# Side chains at the interface of a minibinder and a response regulator

The surface covered by the binder centered on a helix bearing phenylalanine, alanine, valine and leucine side chains. Neighboring loops added a polar rim of aspartates, a lysine, a histidine and a threonine. This patch belonged to a response regulator from an Actinomycetes bacterium, and the sequence shown may be one domain of that protein.

Target sequence: MTIRVADIGRDPRGSASTSASRQQMLKNGVVTQTALRVILVDDHSGFRAAVQSLLALDEQFAVIASTDSAESALEIISRAVHDHEAPPDLVVMDVNMAGMNGMVGAARMVAEHPGVKVVLCSTSPLSQLPPLPRHDDITFVSKDSIDPDALREWASRQRA

Starting minibinder, 63 residues: QLSENTEYRVYVVSDKADMKRLVKEAIRQIAENEKNGRPGITRVIVTETATPDGKLYRLEVQV

Co-folded model of the target and the binder:
């Protein structure tokens, strides 16, 4: 067993950073922005847990579901819509999974549920994968490059 | 049994940005291990605790 104090935790740092849209939601009594609602889809439980933990540290995200298959994610979205609930804003989804491939899942999600955006991820570089589904609401990121700021920026874009 | 090393690494920081950096590094290591077919990090847990002096963030990693 090895327990360590964090090597970088010695620097005193304070940061108070709030998105103006999030503050406007609560302070003015007007609902203007809520956290981005995310579904995580990956059959690697460690990766899924790590991404969920990373996003939970950011008040601008709410991971509303974490599942190991594209089929389960589609069912969650379809059930939410059937129950008159909003679909997720963002789905972060592994390309290579048993059962439904993530590219197929992404194509279905954006076609069936307007407003859903999908970030496909893989340990394989994009050049070694089949072409992504062609859709403005589907993009790709390497698993080793997951970055909450980039995810938020992309997911928050409005379609023309 | 005695030949197997199971490690739990614990990191404690008071700066949320530092914790985000630690978790991003864990993600990078998981992705690298998966790419190379190596066993690696199987569990990541982040806990936030309020203290009189502010918040503490605790990262547990099972390797």
């Amino acid at each position: 067993m090895t327990i360590r104090v964090a090597d970088i935790g010695r620097d005193p740092r304070g940061s108070a950073s709030t998105s103006a849209s999030r503050q406007q939601m609560l302070k003015n009594g007007v609902v203007t922005q809520t956290a981005l609602r995310v579904i995580l889809v990956d059959d690697h439980s460690g990766f899924r847990a790590a991404v969920q933990s990373l996003l939970a540290l950011d008040e601008q995200f709410a991971v509303i579901a974490s599942t190991d298959s594209a089929e389960s994610a589609l069912e969650i979205i379809s059930r939410a819509v059937h129950d008159h609930e909003a679909p997720p804003d963002l789905v972060v989804m592994d390309v290579n999974m048993a059962g439904m491939n993530g590219m197929v899942g992404a194509a279905r999600m954006v076609a069936e549920h307007p407003g859903v955006k999908v970030v496909l991820c893989s340990t394989s570089p994009l050049s070694q994968l089949p072409p992504l589904p062609r859709h403005d609401d589907i993009t790709f990121v390497s698993k080793d490059s997951i970055d909450p700021d980039a995810l938020r920026e992309w997911a928050s874009r409005q379609r023309a | 049994q005695l030949s197997e090393n199971t490690e739990y690494r614990v990191y404690v920081v008071s700066d949320k940005a530092d914790m985000k950096r630690l978790v991003k590094e864990a993600i990078r290591q998981i992705a690298e291990n998966e790419k190379n077919g190596r066993p690696g990090i199987t569990r990541v847990i982040v806990t936030e605790t309020a203290t009189p002096d502010g918040k503490l963030y605790r990262l547990e990693v099972q390797v």

All structures and binding outcomes described here were computed, and none was measured.

The binder's first helix lay across the patch. Its Lys16, Met19, Lys20, Val23 and Ile27 covered the target's helix from Leu57 back to Phe47, while its Lys24, Arg28, Ala31, Glu34 and Lys35 reached the rim. From the binder's strands, Val44, Val46 and Tyr57 met the target's Ala50, Ser53 and Leu57, respectively.

Each mutant was made from the working design, meaning the best one so far, and compared with it. All substitutions were in the binder.

## Mutant 1: Val10→Glu + Asp18→Ser

Val10→Glu + Asp18→Ser was predicted to be tolerated, with no gain. In the first strand, Val10 had grazed the target's Thr2, and glutamate only brushed Met1, Thr2 and Ile3 at the target's N-terminus. Helix position 18 had no lasting contact with either side chain. The starting sequence remained the working design.

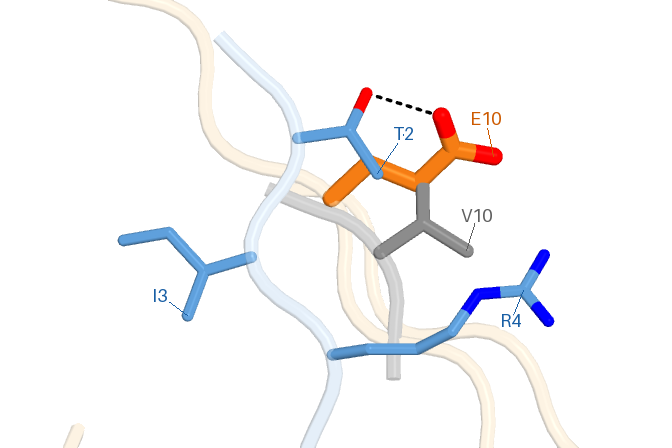
Val10→Glu is shown with the target's Thr2, Ile3 and Arg4, the old side chain in gray, the new one in orange and target residues in blue. These views use one predicted model apiece and draw its polar contacts as dashes; the text goes by what most predictions agree on, which may be fewer bonds.

## Mutant 2: Thr6→Ile

Thr6→Ile left the ranking essentially unchanged and was not kept. The binder settled differently on the target, but neither residue at this loop position made a persistent contact. The added hydrophobic surface apparently had nothing on the target to cover.

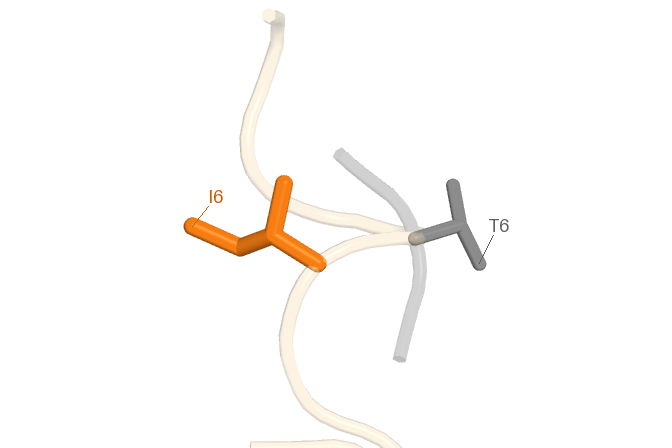
Thr6→Ile is shown with the old binder laid onto the new pose and no target residue near enough to draw.

## Mutant 3: Lys35→Arg

Lys35→Arg was predicted to be neutral. Near the end of the helix, lysine had rested against the target's Thr123. With the binder repositioned, arginine hydrogen-bonded to that residue's backbone and formed a salt bridge with the target's Asp144. A guanidinium group is well suited to such bridging, but the new bonds brought no clear benefit, and the working design stood.

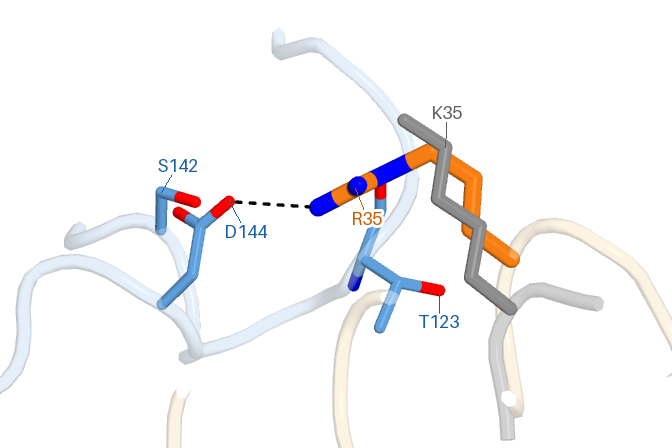
Lys35→Arg is shown with the target's Thr123, Ser142 and Asp144.

## Mutant 4: Val46→Ser

The predictions treated Val46→Ser as tolerated, and it was not adopted. In the second strand, valine's contact with the target's Ser53 became a hydrogen bond, plausibly an even trade beside a polar partner. The binder's Val23 also reached Ser53, while its Lys20 lost close contact with the target's Asp58.

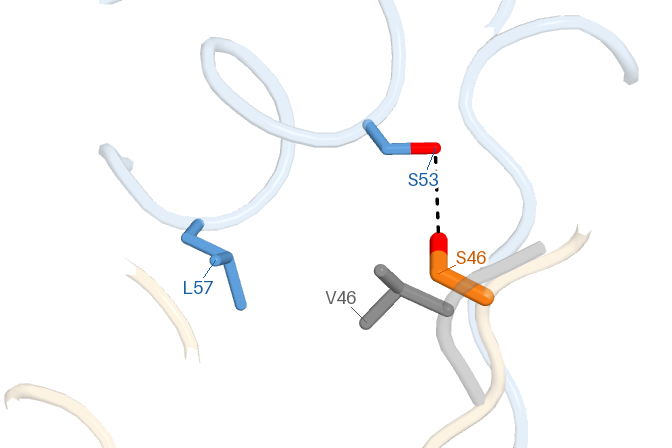
Val46→Ser is shown with the target's Ser53 and Leu57.

## Mutant 5: Lys24→Trp

Lys24→Trp was expected to reduce affinity and was discarded. Lysine had done two jobs, laying its hydrocarbon stem against the target's Leu54 and pairing its charge with Asp147. Tryptophan did neither and merely skimmed the target's Ile146. The binder moved, and its Val23 gained contact with the target's Ser53. A rigid, uncharged ring seemed a poor fit for this border between hydrophobic and acidic surface.

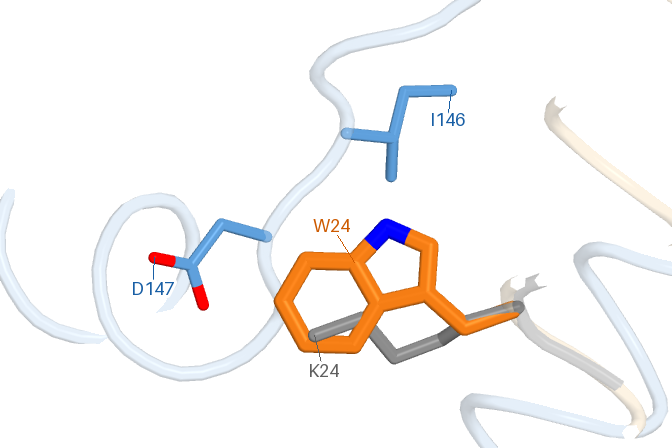
Lys24→Trp is shown with the target's Ile146 and Asp147, the old binder laid onto the new pose.

## Mutant 6: Ser3→Asp + Lys20→Arg

Ser3→Asp + Lys20→Arg ranked level with the working design, which stayed in place. Loop position 3 was clear of the target throughout. Lys20 had touched the target's Leu54, Leu57 and Asp58, forming a salt bridge with the last. Arginine kept only Leu57 but hydrogen-bonded to its backbone, so the bridge to Asp58 appeared replaceable.

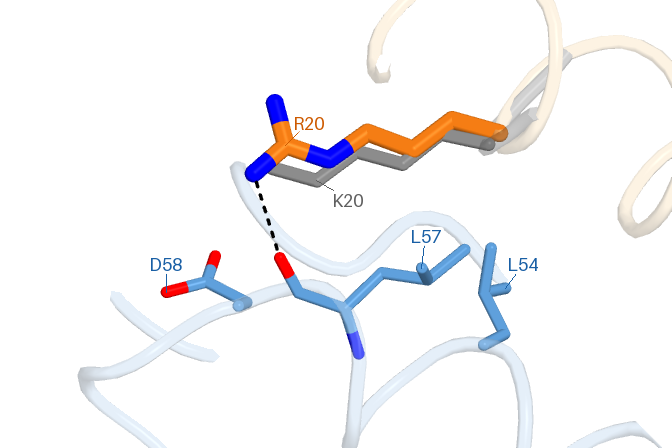
Lys20→Arg is shown with the target's Leu54, Leu57 and Asp58.

## Mutant 7: Val23→Ala + Arg28→Phe

Val23→Ala + Arg28→Phe was predicted to be severely damaging and was dropped. Both helix positions kept their target partners, Leu54 for position 23 and Asp144 for position 28. However, alanine offered less hydrophobic surface, and phenylalanine placed an uncharged ring beside a carboxylate.

As the binder shifted, its Val44 gained a backbone hydrogen bond to the target's Ser53, and its Lys20 lost contact with Asp58. This mutant alone could not show which substitution was responsible for the decline.

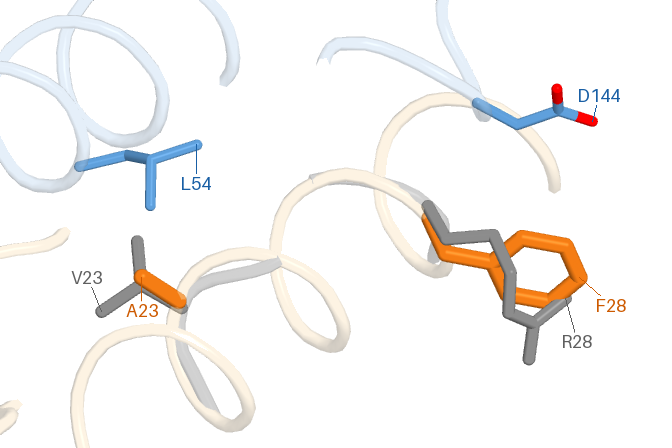
Val23→Ala + Arg28→Phe is shown with the target's Leu54 and Asp144, the old binder laid onto the new pose.

## Mutant 8: Met19→Phe + Lys20→Arg

With Met19→Phe + Lys20→Arg, the complex was predicted to be strongly destabilized, so neither was kept. Phenylalanine retained methionine's contact with the target's Leu57, but Arg20 touched only Leu54, without the salt bridge to Asp58. In the altered arrangement, the binder's Lys16 hydrogen-bonded to the Leu57 backbone, and its Val23 and Val44 reached the target's Ala50 and Gly46, respectively.

Since Arg20 had been tolerated in mutant 6, suspicion fell on the stiff ring replacing a flexible methionine. Phe19 was never tested alone, however, and the combination may have been at fault.

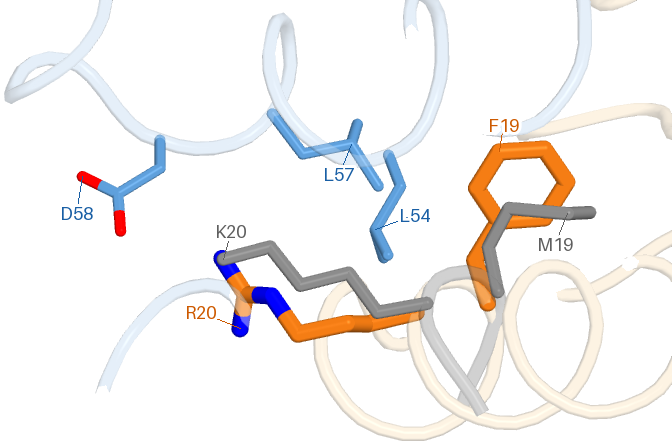
Met19→Phe + Lys20→Arg is shown with the target's Leu54, Leu57 and Asp58, the old binder laid onto the new pose.

## Mutant 9: Lys35→Arg + Gly40→Ser

Lys35→Arg + Gly40→Ser was predicted to be advantageous and became the working design. Arg35 again bonded to the target's Thr123 backbone and Asp144, this time also retaining lysine's close fit against Thr123. In a loop, Ser40 lightly touched the target's His44, where glycine had made no regular contact.

The binder's placement changed, bringing its Lys24 closer against the target's Asp147 and taking its Glu34 away from the like-charged Asp94. Arg35 alone had been neutral, so serine probably contributed, whether by itself or in partnership with arginine.

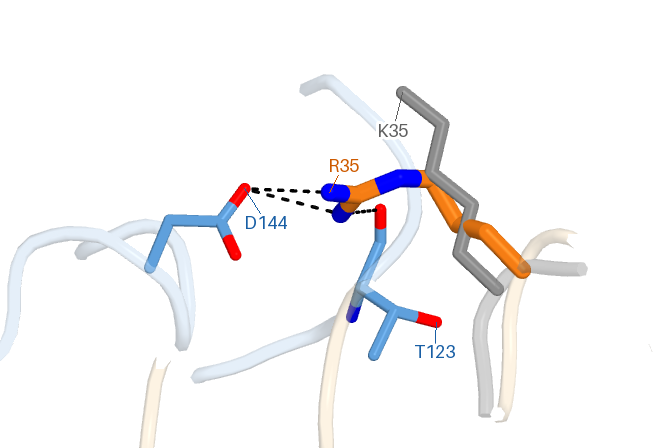
Lys35→Arg is shown with the target's Thr123 and Asp144.

## Mutant 10: Gln29→Glu

Gln29→Glu made no appreciable difference to the ranking and was not retained. Although it lay in the binding helix, position 29 did not engage the target as either an amide or a carboxylate, which probably explained the indifference to charge.

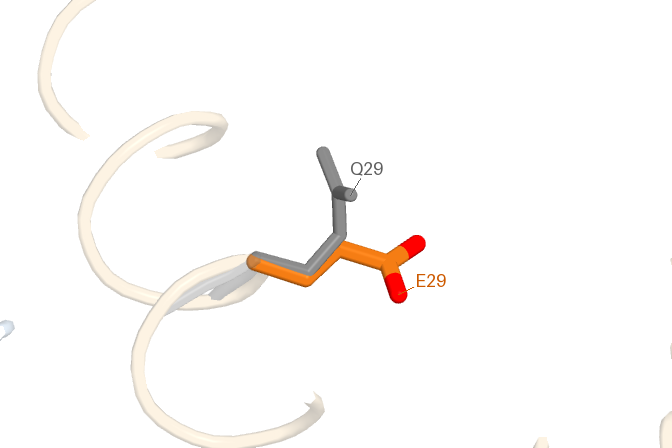
Gln29→Glu is shown with no target residue within drawing range.

## Mutant 11: Ile27→Leu

Ile27→Leu ranked worse and was set aside. From the middle of the helix, isoleucine had fitted against the target's Phe47, Ala50, Val51 and Leu54. Leucine kept the others but lost Leu54. Because these isomers have the same size and similar hydrophobicity, the result suggested that the position of the branch mattered on this surface.

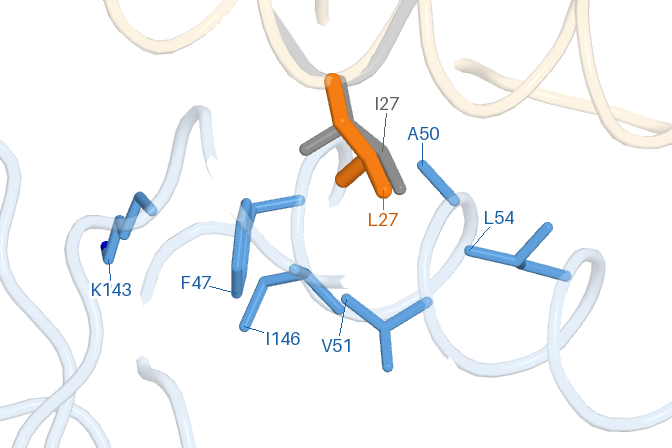
Ile27→Leu is shown with the target's Phe47, Ala50, Val51, Leu54, Lys143 and Ile146.

## Mutant 12: Thr51→Val

Thr51→Val was predicted to be tolerated but offered no advantage, and the working design was unchanged. The swap of a hydroxyl for a methyl group occurred in a loop away from the interface. Elsewhere, the binder's Lys24 loosened its contact with the target's Asp147, at no evident cost.

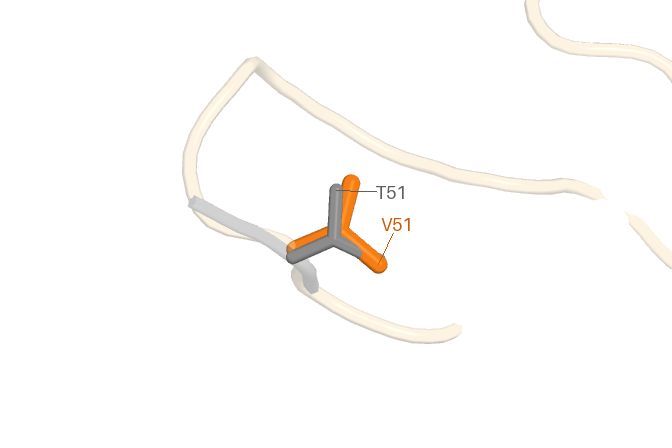
Thr51→Val is shown with the old binder laid onto the new pose and no target residue close enough to appear.

## Mutant 13: Ser3→Asp + Thr51→Val

Combining Ser3→Asp + Thr51→Val was expected to leave affinity much as it was. Neither loop position held a contact with the target before or after, consistent with the earlier neutral mutants containing these substitutions. The pair was not carried forward.

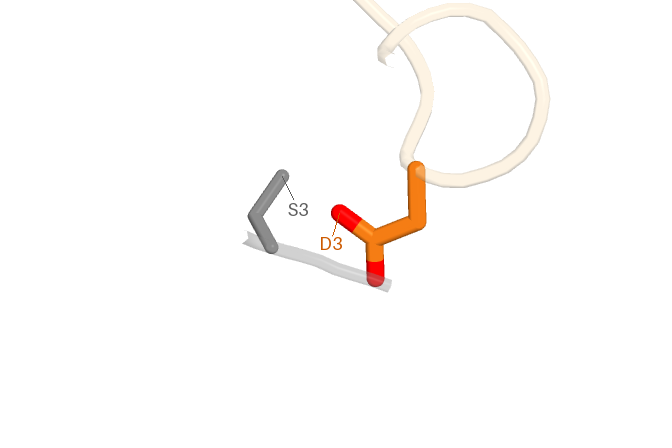
Ser3→Asp is shown with the old binder laid onto the new pose and no target residue near enough to include.

## Mutant 14: Ala50→Asp

Ala50→Asp, in the binder's second strand, ranked neither better nor worse and was left out. The binder sat somewhat differently, but its position 50 stayed out of regular contact with the target, so the new charge presumably had little to attract or repel there.

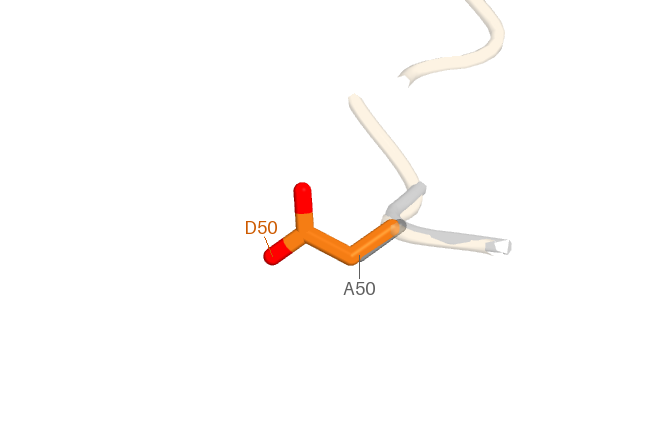
Ala50→Asp is shown with the old binder laid onto the new pose and no target residue in range.

## Mutant 15: Val10→Ile

For Val10→Ile, the prediction was again neutral, and valine stayed. In this working design, position 10 no longer reached the target, and an extra carbon did not change that. The binder's Lys24 eased away from the target's Asp147, as it had in mutant 12.

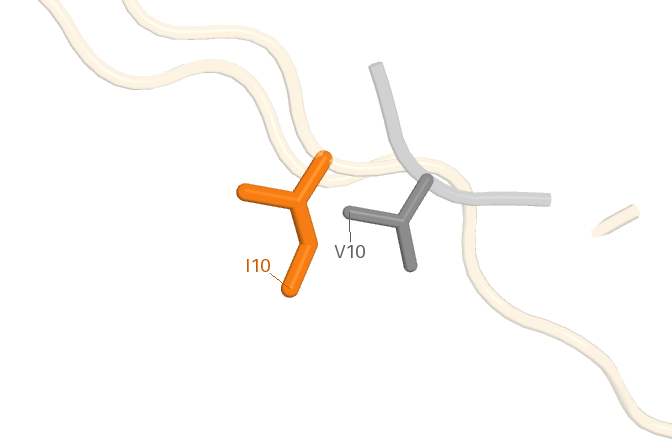
Val10→Ile is shown without target residues, none being close enough to draw.

## Mutant 16: Val23→Ile

Val23→Ile was predicted to be tolerated, without displacing the working design. Valine had touched the target's Leu54, and the larger isoleucine extended to Ala50 and Ser53 as well. Meanwhile, the binder's Ile27 lost Leu54. The two helix neighbors appeared to share one surface, so a gain for one may have been offset by a loss for the other.

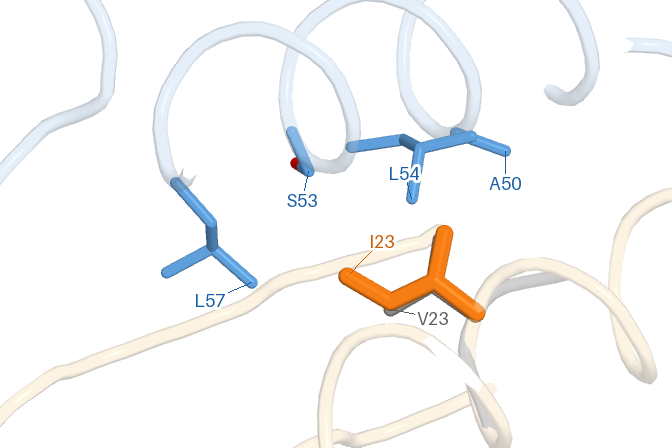
Val23→Ile is shown with the target's Ala50, Ser53, Leu54 and Leu57, the old binder laid onto the new pose.

## Mutant 17: Val23→Ala

Val23→Ala was expected to reduce affinity sharply and was rejected. Alanine still touched the target's Leu54, and the binder's Ile27 even gained Ile146, so the contacts alone did not explain the loss. Removing two methyl groups may have left the interface underfilled or weakened the binder's own core. This substitution could have sufficed for the decline in mutant 7, leaving the effect of Arg28→Phe unresolved.

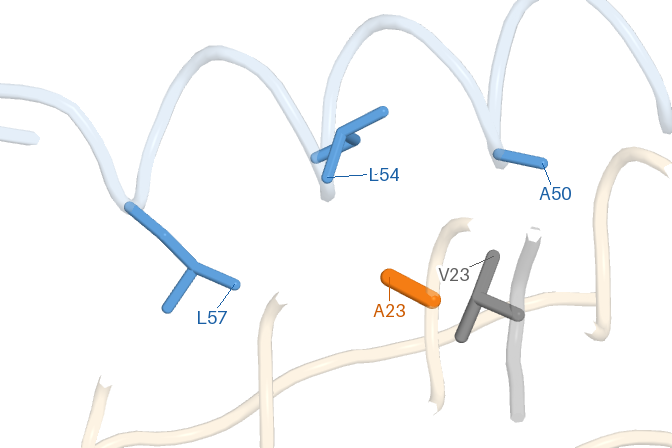
Val23→Ala is shown with the target's Ala50, Leu54 and Leu57.

## Mutant 18: Ile27→Leu + Val44→Glu

Ile27→Leu + Val44→Glu ranked far worse, and the working design was retained. Leu27 again missed the target's Leu54, and the binder changed position. Glu44 kept valine's contact with the target's Ala50 and added a hydrogen bond to its backbone.

The decline exceeded that from Leu27 alone, suggesting a further penalty from glutamate in this combination. Holding a carboxylate against a nonpolar surface may have cost more in lost hydration than the hydrogen bond repaid.

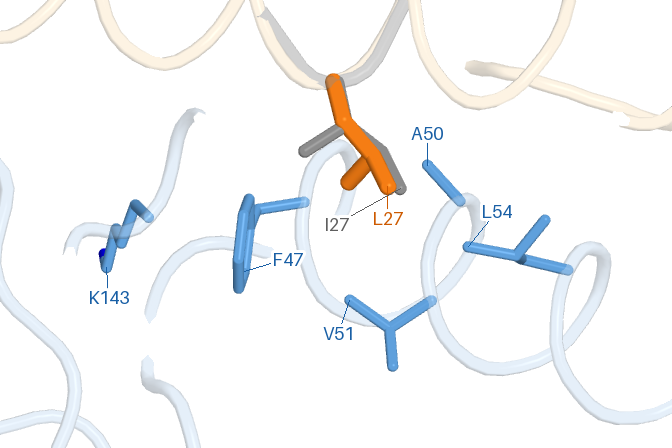
Ile27→Leu is shown with the target's Phe47, Ala50, Val51, Leu54 and Lys143.

## Mutant 19: Asn33→Asp

Asn33→Asp was predicted to stabilize the complex and became the working design. Neither side chain at this helix position had a lasting contact with the target. The adjacent Glu34, however, now lay against the target's His44 and hydrogen-bonded to it. The benefit was therefore probably indirect, although the contacts did not reveal how aspartate brought it about.

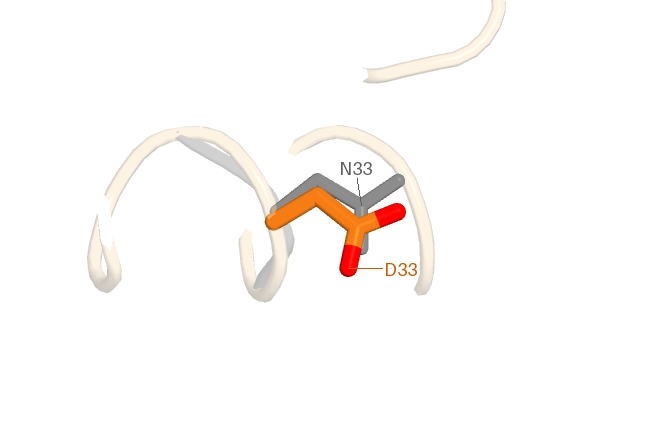
Asn33→Asp is shown with the old binder laid onto the new pose and no target residue close enough to display.

## The resulting design

The best design overall carried Asn33→Asp + Lys35→Arg + Gly40→Ser. It ranked far better than the starting sequence, and its interface was predicted with confidence.

Final sequence: QLSENTEYRVYVVSDKADMKRLVKEAIRQIAEDERNGRPSITRVIVTETATPDGKLYRLEVQV

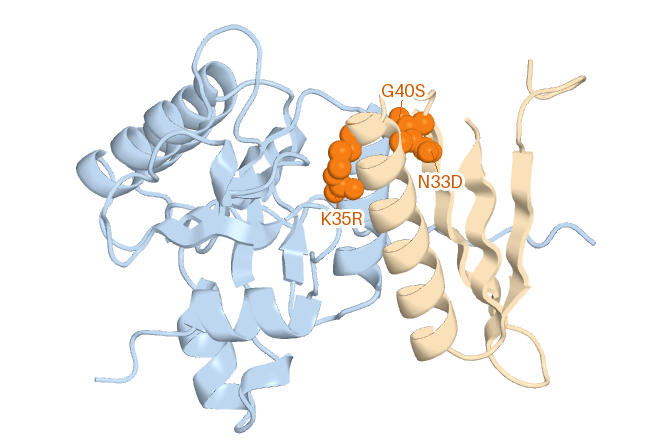
The whole final complex is shown with the target in pale blue, the binder in pale orange and the side chains that differ from the start as orange spheres.

## What this target wanted from a binder

At the center, the predictions favored closely fitted aliphatic side chains. The binder's Ile27 covered the target's Phe47, Ala50, Val51 and Leu54, while position 23, beside Ala50 and Leu54, accepted valine or isoleucine. Around these, the binder's Lys16, Met19, Lys20 and Tyr57 met the target's Leu57, its Ile30 met Phe47, and its Val44 covered Ala49 and Ala50. Position 46 could face the target's Ser53 with either valine or serine.

At the rim, the predictions favored long basic side chains opposite aspartates, with the binder's Lys24 paired to Asp147 and its Arg35 bridging Asp144 and the Thr123 backbone. Polar groups suited the target's His44, which hydrogen-bonded to the binder's Glu34 and Ser40 in the final model, while the binder's Thr42 made a backbone hydrogen bond with Ser45. Both improvements arose around this end of the helix and the following loop. Substitutions elsewhere that lay off the interface made little difference.

The predictions argued against shrinking Val23 to alanine, rebranching Ile27 as leucine, or replacing Lys24 with tryptophan. Phe19, Phe28 and Glu44 appeared only in damaging pairs and warranted more tentative caution. Overall, the favored binder preserved the shape of its hydrophobic center and matched the polar rim with complementary charges and hydrogen bonds.